The target is a DUF503 domain-containing protein from Pseudomonadota.

Target sequence: MVHPGINCPRRIEVMHIEVLTMTFSLPGCQSLKEKRQRVNGIRDKFGKHTQIALVETGRQDDLLSAEWTLIFAGNNKKAGNRLLQKTRQEIMAYVDAEIVREERVIL

Starting antibody Fv, numbered sequentially along each chain: VH: QVQLQQSGPELVKPGASVKISCKASGYTFTNHRMNWVKQRPGQGLEWIGRINPKFGIINYSEKFKGKATLTADKSSSTAYMHLSSLTSVDSAVYFCARGGPPTSGAYVMAYWGQGTSVTVSS VL: DILLTQSPAILSVSPGERVSLSCRASQSIYDFLHWYQQRTNGSPRPLIKYATQSASGIPSRFSGSGSGTDFTLNINSVESEDIADYFCQQFDRYPYTFGAGTKLELK

Predicted starting complex, target first:
Amino acid sequence: MVHPGINCPRRIEVMHIEVLTMTFSLPGCQSLKEKRQRVNGIRDKFGKHTQIALVETGRQDDLLSAEWTLIFAGNNKKAGNRLLQKTRQEIMAYVDAEIVREERVIL
Amino acid sequence: QVQLQQSGPELVKPGASVKISCKASGYTFTNHRMNWVKQRPGQGLEWIGRINPKFGIINYSEKFKGKATLTADKSSSTAYMHLSSLTSVDSAVYFCARGGPPTSGAYVMAYWGQGTSVTVSS
Amino acid sequence: DILLTQSPAILSVSPGERVSLSCRASQSIYDFLHWYQQRTNGSPRPLIKYATQSASGIPSRFSGSGSGTDFTLNINSVESEDIADYFCQQFDRYPYTFGAGTKLELK
Repeated sequence: MVHPGINCPRRIEVMHIEVLTMTFSLPGCQSLKEKRQRVNGIRDKFGKHTQIALVETGRQDDLLSAEWTLIFAGNNKKAGNRLLQKTRQEIMAYVDAEIVREERVIL
Repeated sequence: QVQLQQSGPELVKPGASVKISCKASGYTFTNHRMNWVKQRPGQGLEWIGRINPKFGIINYSEKFKGKATLTADKSSSTAYMHLSSLTSVDSAVYFCARGGPPTSGAYVMAYWGQGTSVTVSS
Repeated sequence: DILLTQSPAILSVSPGERVSLSCRASQSIYDFLHWYQQRTNGSPRPLIKYATQSASGIPSRFSGSGSGTDFTLNINSVESEDIADYFCQQFDRYPYTFGAGTKLELK
């Protein structure tokens, strides 16, 4: 038995959620103080945009590596991807570290 | 095409100072860090330091603190190294060298200038 | 400071020979080591990054191996254009340091 209600559908717009996790290598890092100085300000410089959450997601106790995750949420896939990629490039220009892994997921 | 053009040779007296320039072209100057390296005959290569021209962050080799000062002028895409209180051990060829991309070579000195000879004579 | 000891200091070869250049670190630097080539009157250029990875545009006859404290640059069939100084550089910790180099010369 097919339900006739299908003939008046209203598509629910799906929020665009894009997640970028970056793993950094910090060659030469000797202390947690030095690590903070090398990655200091990522949250303060890049985490104040209303559509991007910036979270340290791993390796907090590892002196030679760090993991940060960017999360975009919004209605516009193209603008969201552009903002995320611009934020990524600015983080990479800021940090005294090298990106060794990136994982991108669209939810 | 990436190019790093350094200023010409310097012949100076002990106690003088010099400022070496490194003009960058063929890339966005603020997207890469600039290293400075000293080479004396028979003494090999010594890393002096590195500047991030976008944020002004500098890492010096401790040996060169007080001797070298690194600066960058974003408007002219030019990095500078000022060497003070020169003595005979400062006679060398000095290179600027741009780091590679941050995804696989940020710590590789990928592109080098032609070198600037500094001769300190008494 | 990390001491990098390169051997031999001078290596005389004929074209077509297979050669190996050694770089030994005073303590473990993991794989945080680069190899550079400098021809007479030239500027250095990178050959091998992270101990084993070929730099952009480098002929396949060059390869790197090792990790920890013992590293090797191999040239599997020397060509006349390979006559140069070769040096390793560590970037595991500040200050970055270089080996004293191996001079490769023609017999």

Every structure here is computed, and every effect comes from a prediction of the interface rather than a measurement.

The first variant puts isoleucine in place of VH Pro102, serine in place of VL Arg93 and alanine in place of VL Tyr94. The proline packs against target Met92 and shares a backbone hydrogen bond with Ile99, the arginine grazes target Gly28 and Gln30, and the tyrosine hydrogen-bonds to target Asp96. Predicted engagement falls far below that of the starting design, which remains the current lead. No reliable pose emerges. Losing proline's rigidity may unsettle CDR-H3, though any of the three mutations could contribute.

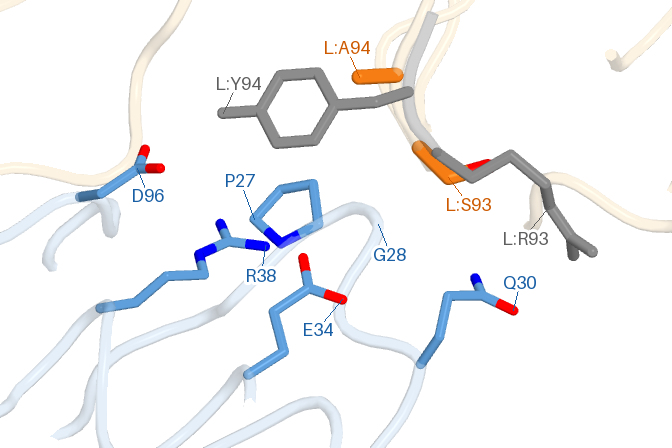
VL Tyr94 to alanine and Arg93 to serine, overlaid on the earlier pose near target Gly28, Gln30 and Asp96, with old side chains gray, new ones orange and target residues blue. The close-ups each come from a single predicted structure, whose polar contacts are dashed; the text counts only contacts that most of the models share.

The next variant has leucine in place of VH Thr103, arginine in place of VH Tyr107 and serine in place of VL Tyr30. Thr103 rests on target Ile99, and Tyr30 on target Leu64. Tyr107 packs against target Pro27, Ala97 and Glu98, and hydrogen-bonds to Arg38, Asp96 and the backbone of Asp96 and Ala97. In the model, this combination strongly disfavors binding, and the complex cannot be placed with confidence. One plausible cause is that arginine lacks tyrosine's flat ring and brings positive charge toward target Arg38.

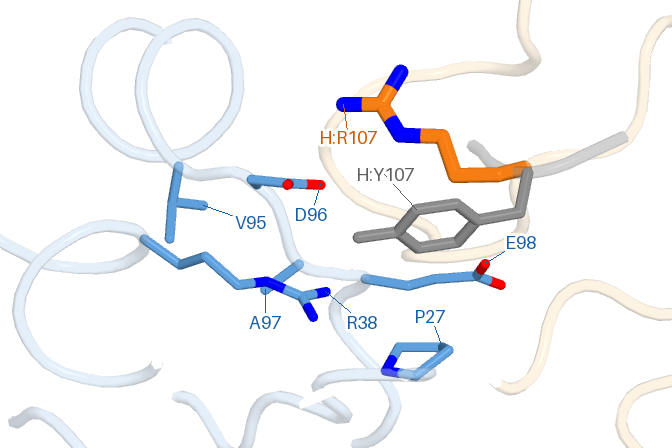
VH Tyr107 to arginine, overlaid on the earlier pose beside target Pro27, Arg38 and Asp96.

Three VH mutations follow: tyrosine in place of Lys54, glycine in place of Ala106 and asparagine in place of Tyr107. Lys54 only brushes target Glu90 and Ala93, Ala106 meets target Glu98 through packing and a backbone hydrogen bond, and Tyr107 holds the network just described. The calculations indicate that complex formation is much less favorable, with no dependable pose. Asparagine is probably too short to span tyrosine's contacts, and glycine may loosen the loop.

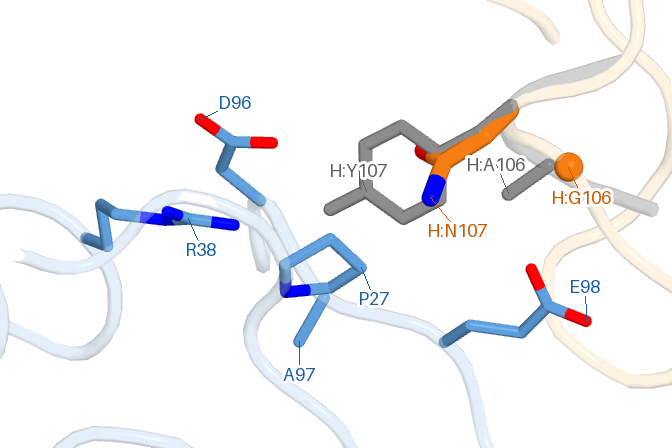
VH Tyr107 to asparagine and Ala106 to glycine, overlaid on the earlier pose near target Arg38, Asp96 and Glu98.

Now valine goes in place of VH Asn52, which hydrogen-bonds to the backbone of target Ala93, and lysine in place of VH Ala106, next to target Glu98. This variant is predicted to bind less avidly than the current lead. Valine, with no polar side chain, merely skims Ala93. Lysine packs on target Ala97 and bonds to the backbone of Met92, Val95 and Ala97, but the Glu98 contacts disappear. VH Arg33 gains a salt bridge to target Asp96 while losing its bond to target Tyr94, and VH Pro102 loses its bond to target Ile99. The new interactions apparently do not repay those displaced.

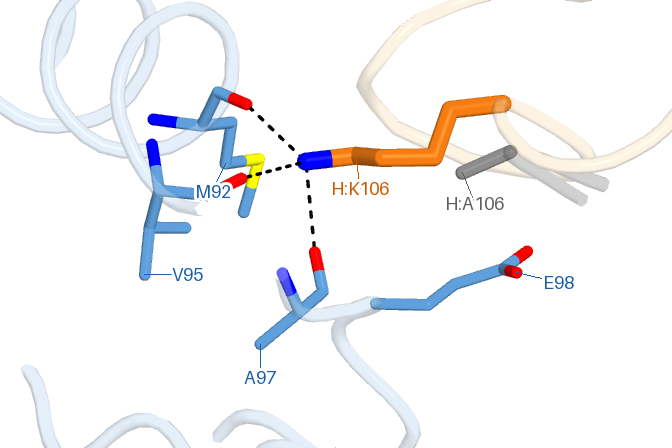
VH Ala106 to lysine, with target Met92, Val95, Ala97 and Glu98.

Another variant carries tyrosine in place of VH Phe55, asparagine in place of VL Asp92 and lysine in place of VL Tyr96. Phe55 lies against Lys45, Ala93 and Tyr94 in the target's helices, Asp92 shares a backbone hydrogen bond with target Gly28, and Tyr96 has no lasting contact. Predicted engagement improves, and this becomes the current lead. Tyr55 and Asn92 keep their predecessors' contacts, Lys96 stays off the target, and VL Arg93 now packs on target Gln30. A less negative VL might suit the acidic target residues Asp96 and Glu98, but the contacts single out no mutation.

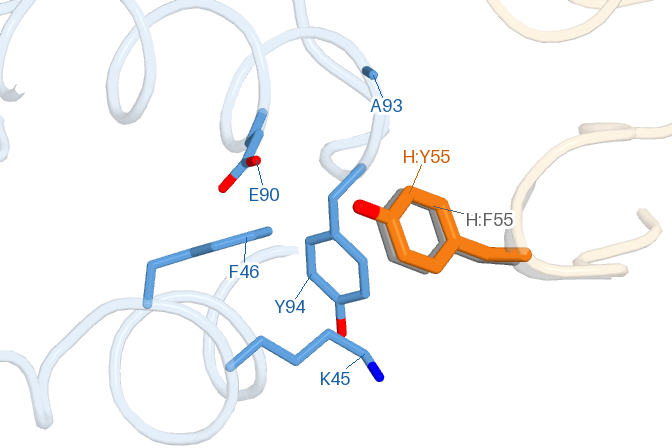
VH Phe55 to tyrosine, with target Lys45, Ala93 and Tyr94.

On this background, valine is tried in place of VH Arg33, which bonds to the backbone of target Tyr94 and Val95, and threonine in place of VL Asn92, the partner of target Gly28. The pair appears to disfavor modelled binding strongly. Threonine preserves the Gly28 bond, whereas valine makes no consistent contact, and VL Phe32 loses its packing on target Leu64. The arginine is the likelier loss, since a short hydrocarbon cannot donate hydrogen bonds to backbone carbonyls.

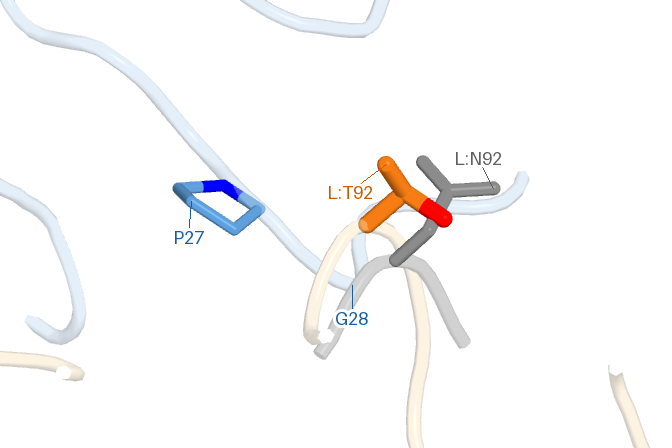
VL Asn92 to threonine, with target Pro27 and Gly28.

A single mutation puts methionine in place of VH Tyr107, amid target Pro27, Arg38 and Asp96 through Glu98. The calculations indicate a large setback for complex formation and yield no trustworthy pose. Here the effect belongs to one position. Methionine offers hydrophobic bulk but neither ring nor hydroxyl, which suggests that this site needs flat packing and hydrogen bonding together.

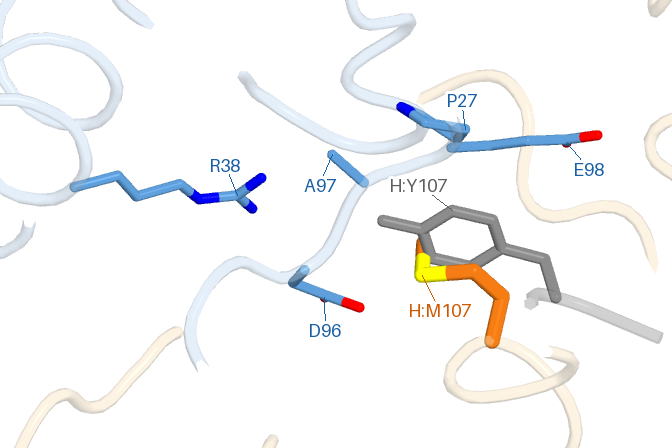
VH Tyr107 to methionine, with target Pro27, Arg38, Asp96, Ala97 and Glu98.

Next come threonine in place of VH Tyr55, which covers target Lys45, Ala93 and Tyr94, and phenylalanine in place of VL Tyr94, which bonds to target Asp96. The variant is expected to bind far less avidly than the current lead, and its placement is uncertain. Threonine probably covers too little of the helical surface. Phenylalanine also gives up a hydroxyl, and the two effects cannot be separated.

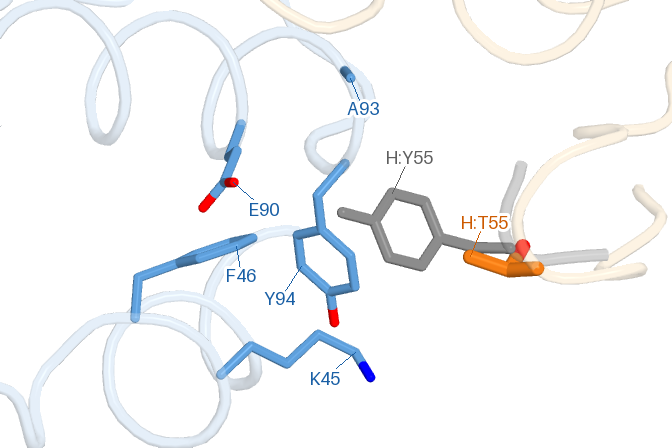
VH Tyr55 to threonine, overlaid on the earlier pose near target Lys45, Ala93 and Tyr94.

The following variant has phenylalanine in place of VH Asn52, leucine in place of VH Pro102 and threonine in place of VL Arg93. The old residues contact target Ala93, Met92 with Ile99, and Gln30, respectively. Predicted engagement is sharply reduced, with no convincing pose. A ring may crowd the spot where asparagine meets the target backbone, and leucine cannot constrain the loop as proline does, but neither idea is tested alone.

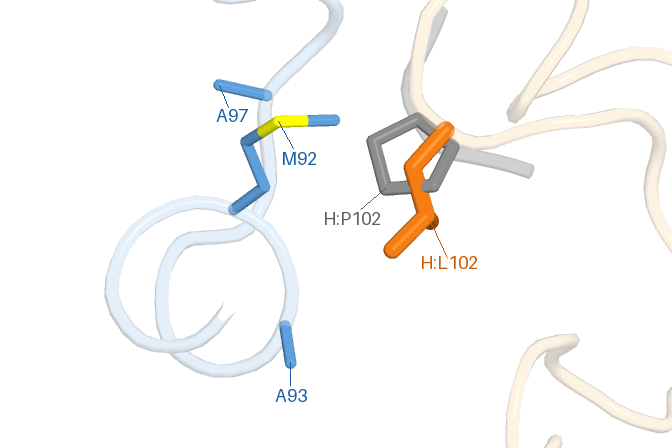
VH Pro102 to leucine, with target Met92, Ala93 and Ala97.

Tyrosine then goes in place of VH His32, a CDR-H1 residue without stable target contacts. Taken on its own, this appears neutral for predicted binding and is not kept. Tyrosine also stays clear of the target, which probably explains the tolerance. Elsewhere, VL Tyr94 gains packing on target Gly28 and VL Phe32 loses it on target Leu64.

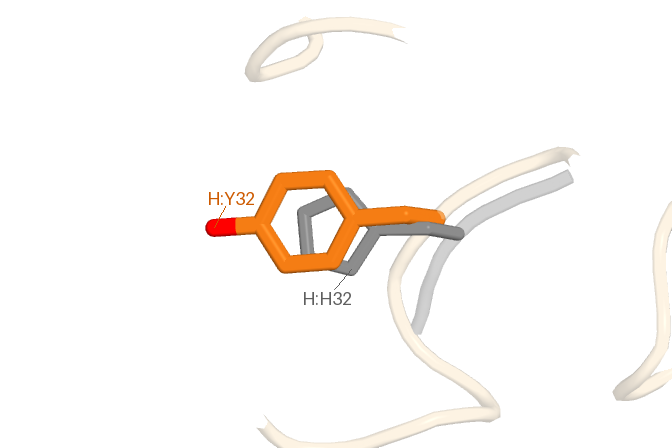
VH His32 to tyrosine, with no target residue near enough to draw.

Serine in place of VH Pro101 alters a CDR-H3 residue that has no regular contact with the target. The calculations indicate little effect on complex formation, so the current lead stands. Serine makes no persistent contact either, suggesting that the loop can hold its shape without this particular proline.

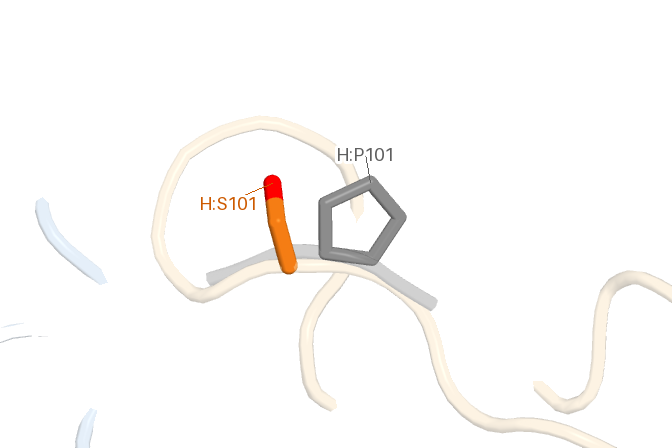
VH Pro101 to serine, with no target residue in drawing range.

The next mutation is phenylalanine in place of VH Ala106, which in the current lead offers just a backbone hydrogen bond to target Glu98. This variant is predicted to bind more avidly and becomes the current lead. Phenylalanine retains the bond and packs across target Asp96, Ala97 and Glu98. The ring likely covers surface that alanine leaves open, without redirecting the contacts as the lysine variant did. Even charged residues present backbone and methylene groups for a ring to lie on.

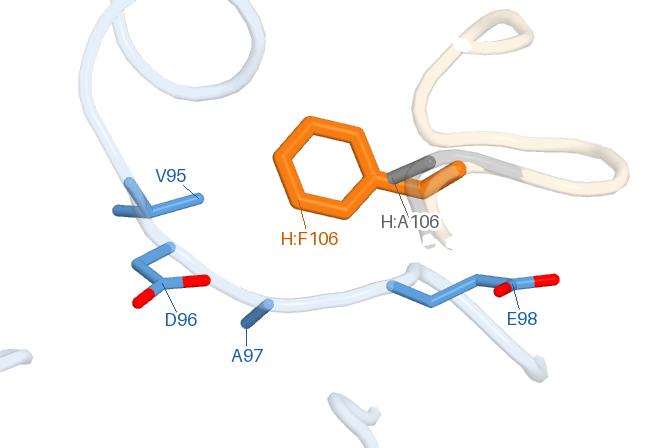
VH Ala106 to phenylalanine, with target Val95, Asp96, Ala97 and Glu98.

Threonine in place of VH Ile58, which has no sustained target contact, is then paired with alanine in place of VH Phe106, which spans target Asp96 through Glu98. Together they appear to disfavor binding in the model. Thr58 remains off the target, while alanine only grazes Ala97 and Glu98. This fits the value of the ring, although an indirect effect of threonine remains possible.

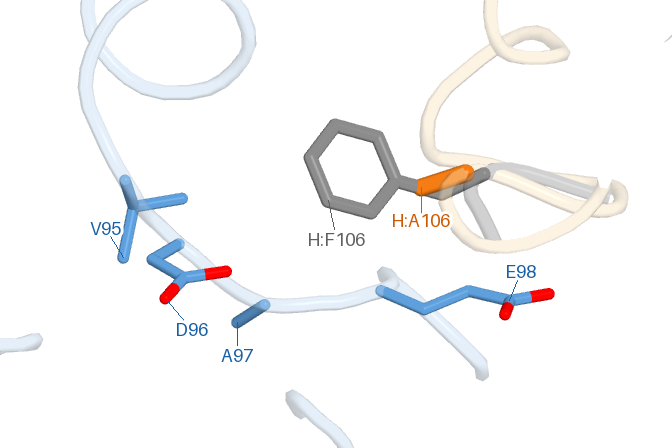
VH Phe106 to alanine, with target Val95, Asp96, Ala97 and Glu98.

Leucine now goes in place of both VH Tyr55, on the target's helices, and VH Tyr107, between target Pro27, Arg38 and Asp96. The calculations indicate that complex formation suffers greatly, and no pose is credible. As with methionine at VH 107, hydrophobicity alone seems a poor substitute for tyrosine. The cost at VH 55 cannot be read separately.

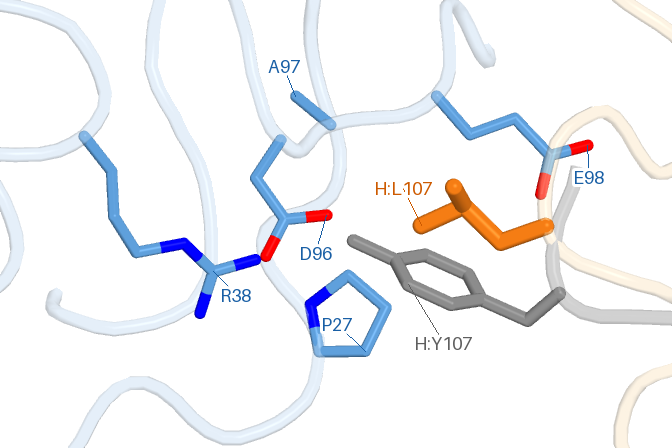
VH Tyr107 to leucine, with target Pro27, Arg38, Asp96, Ala97 and Glu98.

Another variant puts alanine in place of VH Arg33 and leucine in place of both VH Phe106 and VL Phe91. Arg33 bonds to the backbone of target Ala93 through Val95, Phe106 covers target Asp96 through Glu98, and Phe91 rests on target Pro27. The predicted binding is far weaker than the current lead's, and the model settles on no firm pose. Removing a hydrogen-bond donor and two rings at once probably weakens several anchors.

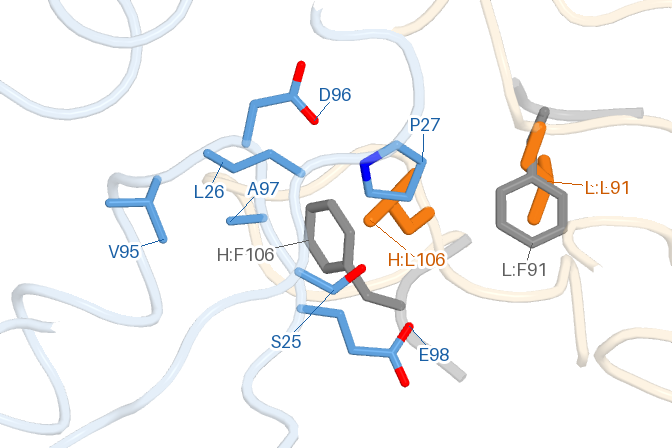
VH Phe106 and VL Phe91 to leucine, overlaid on the earlier pose near target Pro27, Asp96 and Glu98.

In CDR-L3, glycine goes in place of VL Asn92, backbone-bonded to target Gly28, and asparagine in place of VL Tyr94, hydrogen-bonded to target Asp96. Predicted engagement improves, making this the current lead. Glycine keeps the Gly28 bond, which needs no side chain. Asn94 gives up Asp96 and only brushes target Gly28, Gln30 and Glu34, while VL Arg93 loses its packing on Gln30. These contacts do not explain the gain. They do suggest that losing the Asp96 bond was not the main problem in the earlier VL 94 variants.

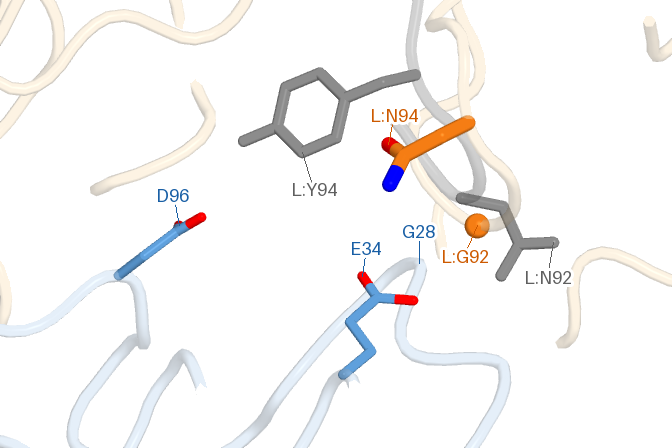
VL Tyr94 to asparagine and Asn92 to glycine, with target Gly28, Glu34 and Asp96.

This is the best design overall, carrying VH Tyr55 and Phe106 with VL Gly92, Asn94 and Lys96. It is predicted to bind far better than the starting design, though its modelled interface is only moderately certain.

Final sequence: VH: QVQLQQSGPELVKPGASVKISCKASGYTFTNHRMNWVKQRPGQGLEWIGRINPKYGIINYSEKFKGKATLTADKSSSTAYMHLSSLTSVDSAVYFCARGGPPTSGFYVMAYWGQGTSVTVSS VL: DILLTQSPAILSVSPGERVSLSCRASQSIYDFLHWYQQRTNGSPRPLIKYATQSASGIPSRFSGSGSGTDFTLNINSVESEDIADYFCQQFGRNPKTFGAGTKLELK

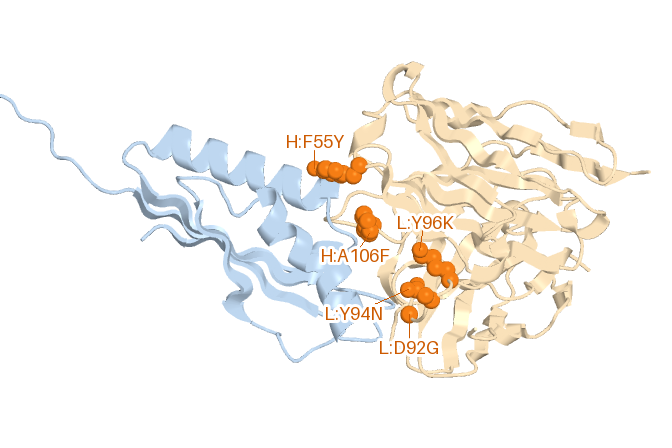
The whole final complex, with the target pale blue, the binder pale orange and side chains that differ from the start as orange spheres.

The predictions favor a binder centered on the target stretch from Met92 to Ile99. The clearest preferences are tyrosine at VH 107, combining ring packing with hydrogen bonds to target Arg38 and Asp96, and phenylalanine at VH 106, lying across target Asp96 through Glu98. Evidence from combined mutations also supports hydrogen-bond donors at VH Arg33 and Asn52 for the exposed target backbone, proline at VH 102, and an aromatic ring at VH 55 against the helices.

The salt bridge from VH Arg50 to target Asp96 and the contacts of VL Tyr50 with target Glu98 persist but were never varied. VL Tyr30, Phe32 and Phe91 supply rings for target Leu64 and Pro27. VL 92 binds target Gly28 through its backbone and can be as small as glycine, VL 94 need not reach target Asp96, and VH 32 and 101 tolerate the mutations tried. Above all, the predictions argue against trading the central aromatic rings for aliphatic or small side chains, or removing the donors that hold the target's backbone.